The target is a PspA/IM30 family protein from Planctomycetaceae.

Target sequence: MSYFTRLTDIVTCNLSDLLDGESDPQVAITQIIVEIERGVASAERSMTTASSTRERLRRELDEHRERIDHWNDQARNWLKTGDERQARLSLICKSEVEDLVAGLTQQLDAAIATCDHMSTTFRALQARLAEAGRRKQGLAQGATLAESETVVPREPESVDSARAERIEDELSRLRAELEGEAD

Starting minibinder sequence: SEEKRRAIRQVRAQIRFAKQDLESYRRQRRAADGSSGEEIARLDRAIEQTKELIAFLGLSLRLLQLQPD

Co-folded model of the target and the binder:
Amino acid sequence: MSYFTRLTDIVTCNLSDLLDGESDPQVAITQIIVEIERGVASAERSMTTASSTRERLRRELDEHRERIDHWNDQARNWLKTGDERQARLSLICKSEVEDLVAGLTQQLDAAIATCDHMSTTFRALQARLAEAGRRKQGLAQGATLAESETVVPREPESVDSARAERIEDELSRLRAELEGEAD
Amino acid sequence: SEEKRRAIRQVRAQIRFAKQDLESYRRQRRAADGSSGEEIARLDRAIEQTKELIAFLGLSLRLLQLQPD
Repeated sequence: MSYFTRLTDIVTCNLSDLLDGESDPQVAITQIIVEIERGVASAERSMTTASSTRERLRRELDEHRERIDHWNDQARNWLKTGDERQARLSLICKSEVEDLVAGLTQQLDAAIATCDHMSTTFRALQARLAEAGRRKQGLAQGATLAESETVVPREPESVDSARAERIEDELSRLRAELEGEAD
Repeated sequence: SEEKRRAIRQVRAQIRFAKQDLESYRRQRRAADGSSGEEIARLDRAIEQTKELIAFLGLSLRLLQLQPD
């Protein structure tokens, strides 16, 4: 139960917002990936369960259609012998099975629709996993670039406000590009 | 949108049915004292599978509710 609530938050919230509250974004994104992978495995099991239910409903529907044929044949046989009462009773039984078939058909339609919705949710989880993977790579690349720079350009003794603002604007654009690529 | 509302209704109905199945399995499990170990294990698996299905349907519902129209 609690892992499902966290998984919902992980899938629905902006990854940037989830990482902003973390002291170590590399560890946090790795944990998020593990949790999504766990959710994907759970989704696969649930889809298998739903598919099994759908197939059981199909088999039950086929069995009841055979029962309809059986009662129909019984009614015909009774008519051949002139026993209208027994023929009528057989058609009542046929009608009752027909009502069951109508109910099962509605259940099967709902099961098919549910499998479709679950497949859509599964694909959303896989897409989120890929997005988290890209963010993890982006964070690793940013750390590598920062670590490889050992020479820091010297700042001038005086600070030019217009130049400083332009540099800050350029940094903001670069950060936005990197975040867009991680999406 | 009509498709979104219909999908939400379908998933909510499926959650309701799965919760009914879960309660039915739980009743059977409570009544199974003295039954074979295979029957008990089957019921325990059904309970866990149904709980997992309910959780995944809940995620599906939440994602549907958050989709733009």

Every structure and every effect on binding described here is computed rather than measured, and reflects how a prediction judges the interface.

## Step 1: E52G and G58A

Together, E52G and G58A in the binder's second helix greatly weaken predicted binding. In the starting design, E52 forms a salt bridge with target R45 and a backbone hydrogen bond with target S46, while G58 only grazes target F4. The variant cannot be placed reliably on the target. Glycine removes the charge at position 52 and tends to loosen a helix, which is a plausible cause, although the two mutations are not tested separately. The starting design remains the running best.

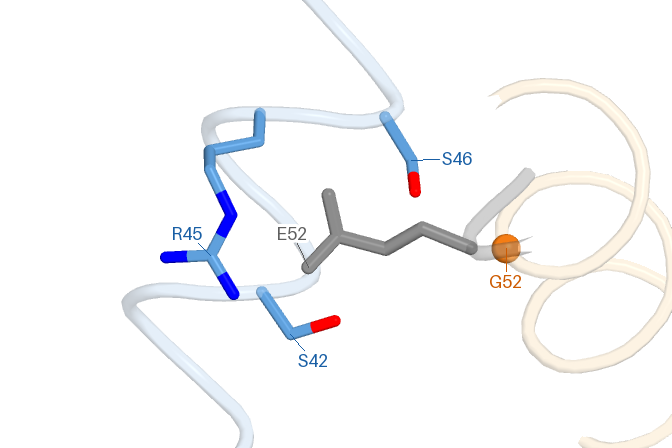
E52G beside target S42, R45 and S46, with the old side chain in gray, the new one in orange and target residues in blue. In every panel, a dashed line is a polar contact in that particular model; the text follows the consensus of the predictions, so the two can differ.

## Step 2: G58Y

With G58Y in helix 2, predicted binding improves relative to the running best. The glycine barely reaches target F4, and the tyrosine finds no consistent partner, so contacts at this position do not explain the gain. Elsewhere, binder Q10 and F17 come to rest against target A113 and Q107, respectively, while binder R62 leaves target T8. Replacing a flexible glycine may steady the helix and adjust how the binder sits. G58Y is carried forward.

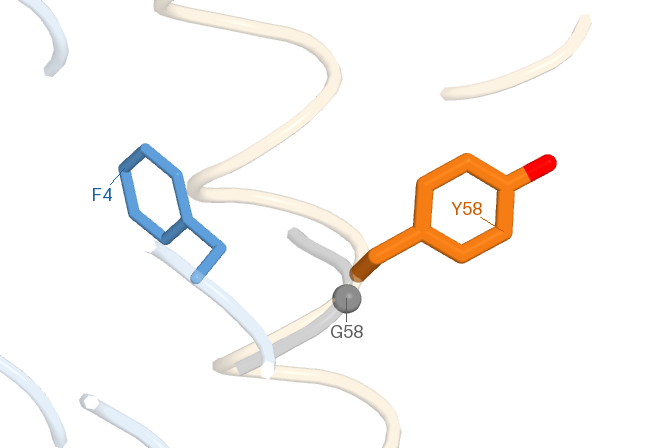
G58Y shown with target F4.

## Step 3: L63R and L64V

The predicted effect of L63R and L64V on binding, judged against the running best, is a large reduction. Both lie late in helix 2, where L63 packs against target V11 and T121 and L64 brushes target H117. No dependable bound structure emerges for the variant. Arginine brings a charge to a largely nonpolar contact, and valine suits a helix less well than leucine, so either could contribute. Neither is kept.

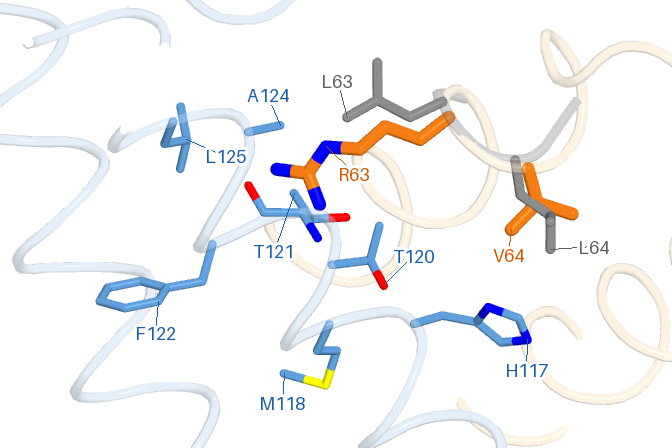
L63R and L64V laid onto the earlier design's pose, with target residues including H117, M118, T121 and L125.

## Step 4: Q49E

The helix 2 mutation Q49E leaves predicted binding about as it is. Glutamine and glutamate alike make only glancing contact with target T49. The side chains are similar in size, and the added charge apparently finds little to attract or repel it at this edge of the interface. The running best keeps Q49.

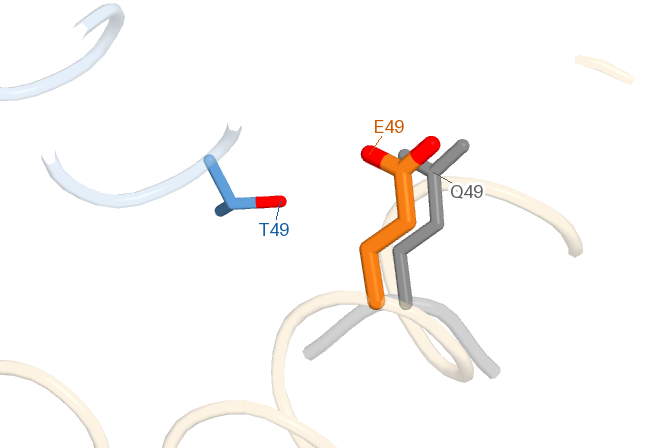
Binder Q49E beside target T49.

## Step 5: L53P

For L53P, modelled binding deteriorates sharply relative to the running best. The leucine lies against target S46 and M118, whereas the proline variant has no reliable placement. Proline lacks the backbone amide hydrogen that a helix uses for hydrogen bonding. It probably distorts helix 2 next to E52, in addition to removing the leucine's packing. L53 stays.

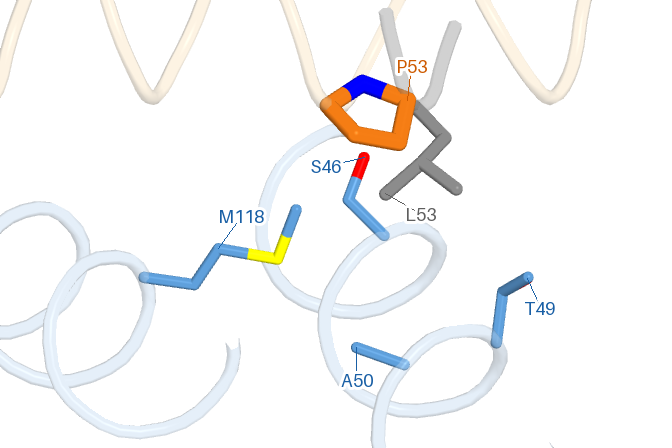
L53P with target S46, T49, A50 and M118.

## Step 6: E52Q

The computed effect of E52Q, judged against the running best, is a large reduction in binding. Binder E52 packs against target S42 and R45, with a hydrogen bond to the serine and a salt bridge to the arginine. Glutamine still hydrogen bonds to R45 and makes a backbone hydrogen bond with target S46, but the salt bridge is gone. Binder Q10 also loses target A113.

Because glutamine nearly preserves the shape of glutamate, this comparison points to the negative charge as the important feature, in agreement with step 1. The reverse exchange at position 49, where no charged partner is in contact, makes little difference. E52 is retained.

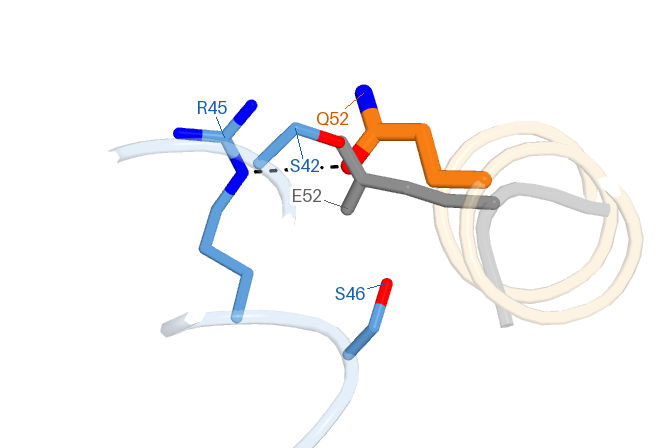
E52Q with target S42, R45 and S46.

## Step 7: E23A and L59F

E23A in helix 1 and L59F in helix 2 together strengthen predicted binding. Position 23 has no lasting contact with the target before or after. At position 59, leucine reaches target T8 and T121, and phenylalanine extends this to F4, L7 and L125. Elsewhere, binder D21 gains a salt bridge with target R56, binder F17 meets target A110, and binder L53 meets target T49.

Better filling of a hydrophobic patch by the larger ring is the likeliest explanation, though an indirect contribution from the helix-favoring alanine cannot be excluded. Both mutations join the running best.

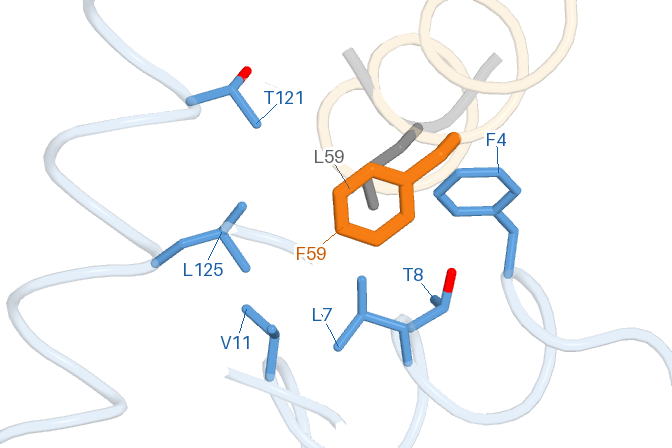
L59F among target F4, L7, T8, V11, T121 and L125.

## Step 8: F59A and L66R

With F59A and L66R in helix 2, predicted binding falls below that of the running best. Alanine keeps only target L7 from the patch that the ring covers. Arginine at position 66 packs against target T12, where leucine only skims T8 and T12. Binder F56 picks up target L7 and M47, but the salt bridge from binder D21 to target R56 disappears. The result fits a need for hydrophobic bulk at position 59, although L66R may share the cost. Both mutations are dropped.

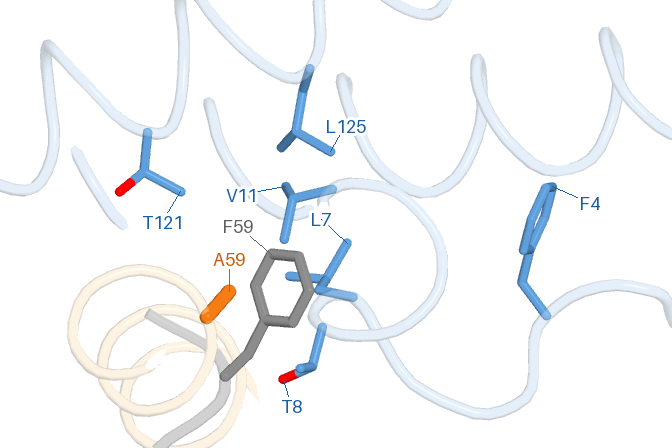
F59A among target F4, L7, T8, V11, T121 and L125.

## Step 9: S60V

The effect of S60V on predicted binding, judged against the running best, is an improvement. Serine at this helix 2 position hydrogen bonds to target T121. Valine gives up that bond and nestles against target H117, M118 and T121. On helix 1, Q10 gains a hydrogen bond to target H117, and Q14 gains one to the backbone of target A111, while binder F56 loses target S42 and L125.

A hydroxyl must shed water to bond within an interface, so its net benefit can be small. A compact nonpolar group seems to suit this site better. S60V is carried forward.

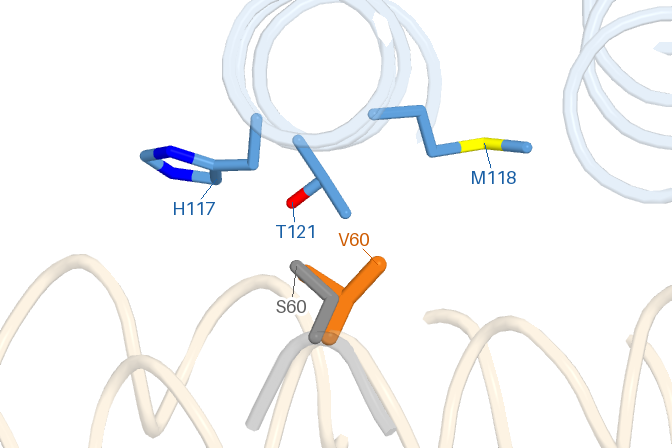
S60V with target H117, M118 and T121.

## Step 10: Q10M and L63N

Q10M in helix 1 and L63N in helix 2 weaken modelled binding. Methionine lies along target D109, A110 and A113 but lacks the glutamine's hydrogen bond to target H117. The polar asparagine loses the leucine's contact with target V11 and hardly reaches T121. Packing shifts elsewhere too, with binder L53 leaving target M118 and binder A55 leaving target F4. Either mutation could be responsible, but the outcome is consistent with step 3 in suggesting that position 63 prefers a nonpolar residue. Neither is kept.

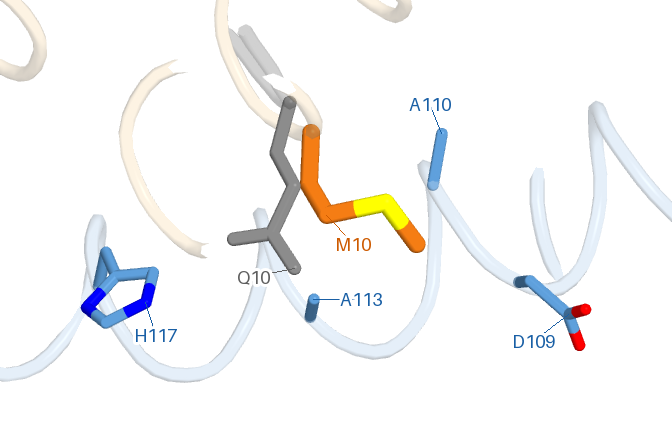
Q10M with target D109, A110, A113 and H117.

## Step 11: V60Y

For V60Y, predicted binding deteriorates relative to the running best. Tyrosine packs against target H117 and hydrogen bonds to it, but gives up the valine's contacts with target M118 and T121. Binder A7 and Q10 lose their hold on H117, and new contacts from binder Q14 apparently do not compensate. Comparing serine, valine and tyrosine suggests that this site favors a nonpolar side chain but has limited room. V60 stays.

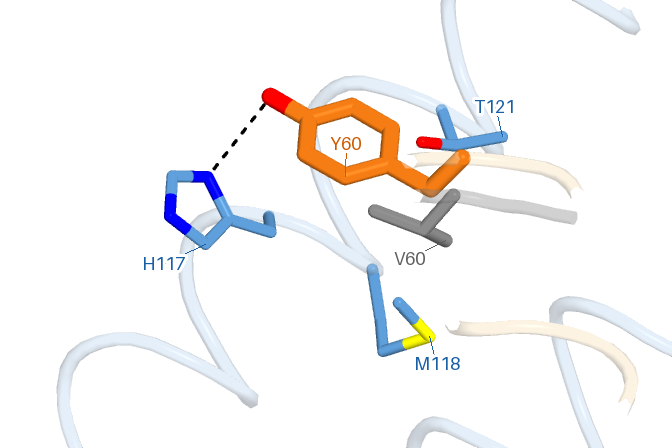
V60Y with target H117, M118 and T121.

## Step 12: A7L and A13I

Judged against the running best, the predicted effect of A7L and A13I in helix 1 is roughly neutral. Leucine rests on target H117 as alanine does, and isoleucine makes fuller contact with target A110. However, binder Q10 loses its hydrogen bond to H117, binder V11 leaves the same residue, and binder L53 leaves target M118. The added bulk appears to trade some contacts for others, and the running best is unchanged.

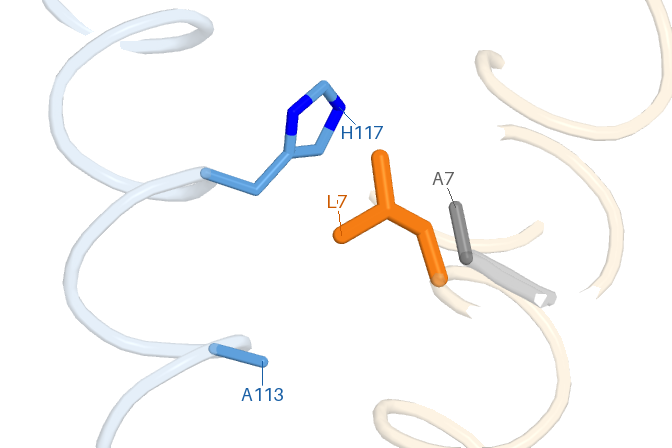
Binder A7L with target A113 and H117.

## Step 13: L57G

The helix 2 mutation L57G leaves computed binding essentially as it is. Leucine packs against target M118, which glycine scarcely touches. Binder F56 regains target S42 and L125, while binder Q14 loses its hydrogen bond to the target A111 backbone. Since binder L53, F56 and V60 also cover M118, the leucine may be redundant. L57G offers no gain and is not carried forward.

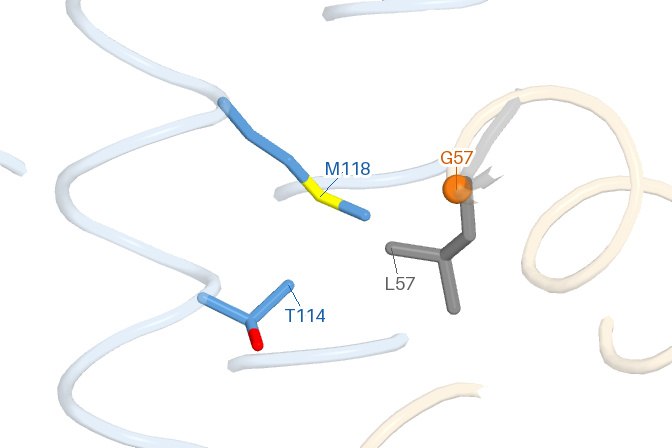
L57G with target T114 and M118.

## Step 14: F17T and L57H

With F17T in helix 1 and L57H in helix 2, predicted binding drops far below that of the running best. F17 ordinarily lies against target Q107 and L57 against target M118, but the variant yields no trustworthy complex to inspect. Step 13 suggests that losing the leucine is not enough to explain this. A polar histidine ring may fit poorly beside M118, or the short, branched threonine may weaken helix 1 and its packing. The causes cannot be separated, and both mutations are dropped.

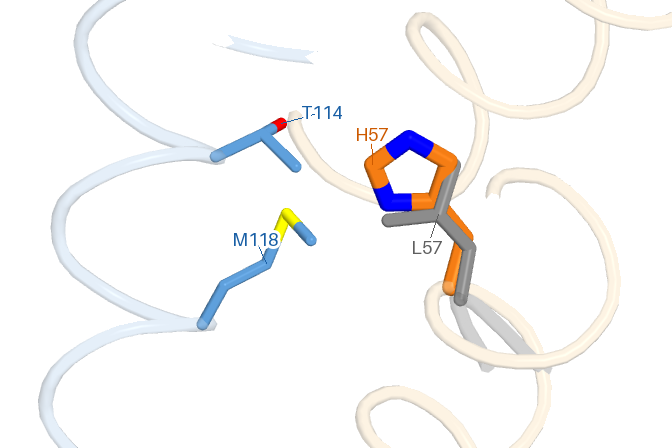
L57H laid onto the earlier design's pose, with target T114 and M118.

## Step 15: A7S and F17H

The modelled effect of A7S and F17H on binding is about neutral against the running best. Both helix 1 positions keep their partners: serine touches target H117 and adds a hydrogen bond to it, and histidine packs against target Q107. Binder Q10 and Q14 lose their hydrogen bonds to target H117 and A111 but settle against target A110. One flat ring can apparently stand in for another at position 17. The running best stays as it is.

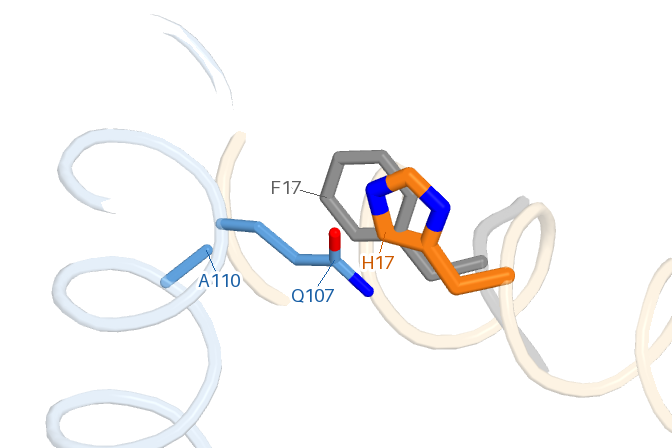
F17H with target Q107 and A110.

## Step 16: V11W

V11W in the binder's first helix weakens predicted binding. Valine contacts target H117, and tryptophan reaches target T114 as well. Binder Q14 gains contacts with target A110 and T114, but binder A7 loses H117, and binder Q10 loses both target A113 and its hydrogen bond to H117. The same losses accompany V60Y, suggesting that a large ring near H117 crowds out its neighbors. The mutation is not kept.

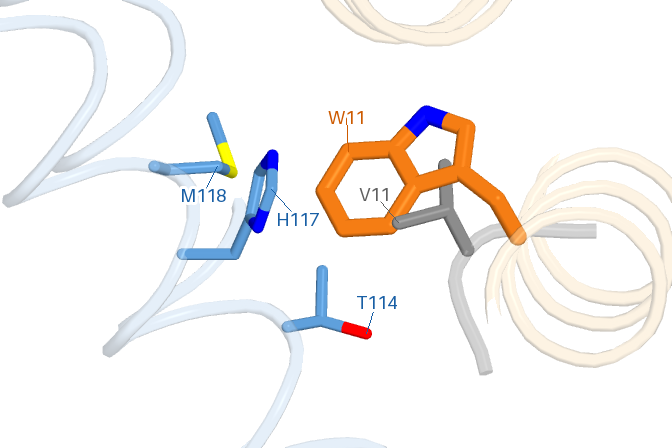
Binder V11W with target T114, H117 and M118.

## The resulting design

The best design overall is the one from step 9, which carries E23A, G58Y, L59F and S60V. It is predicted to bind far better than the starting design, and its interface is modelled with confidence.

Final sequence: SEEKRRAIRQVRAQIRFAKQDLASYRRQRRAADGSSGEEIARLDRAIEQTKELIAFLYFVLRLLQLQPD

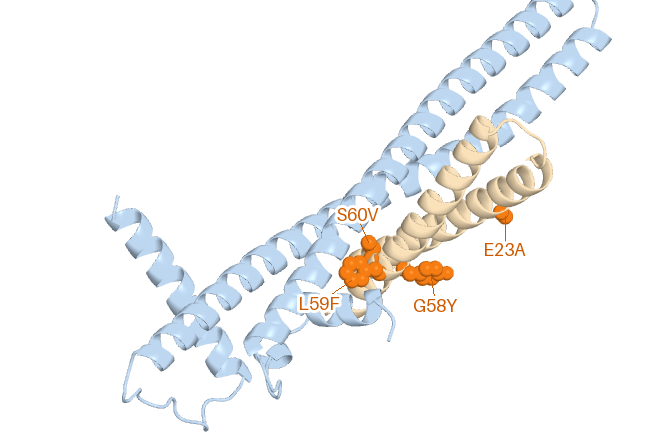
The whole final complex, with the target in pale blue, the binder in pale orange and the side chains that differ from the start as orange spheres.

The predictions favor a binder whose second helix presents a hydrophobic face with a negative charge at one end. E52 supplies that charge opposite target R45, and even glutamine is a poor substitute. Binder L53 and F56 cover the area around target S46 and M118. Position 59 does best with a large aromatic side chain against target F4, L7 and L125, and position 60 with a compact nonpolar one between target H117, M118 and T121. Leucine appears to suit position 63, facing target V11, and tyrosine is preferred to glycine at position 58 despite having no steady contact.

Helix 1 adds hydrogen bonds from Q10 and Q14, a ring at position 17 against target Q107, and a salt bridge from D21 to target R56. Binder positions 7, 13, 49 and 57 tolerate some variation. The predictions argue against removing the charge at position 52, placing proline at 53, or crowding target H117 with large rings at 11 or 60. On the less certain evidence of paired mutations, they also disfavor shrinking position 59, making position 63 polar or charged, and combining threonine at 17 with histidine at 57.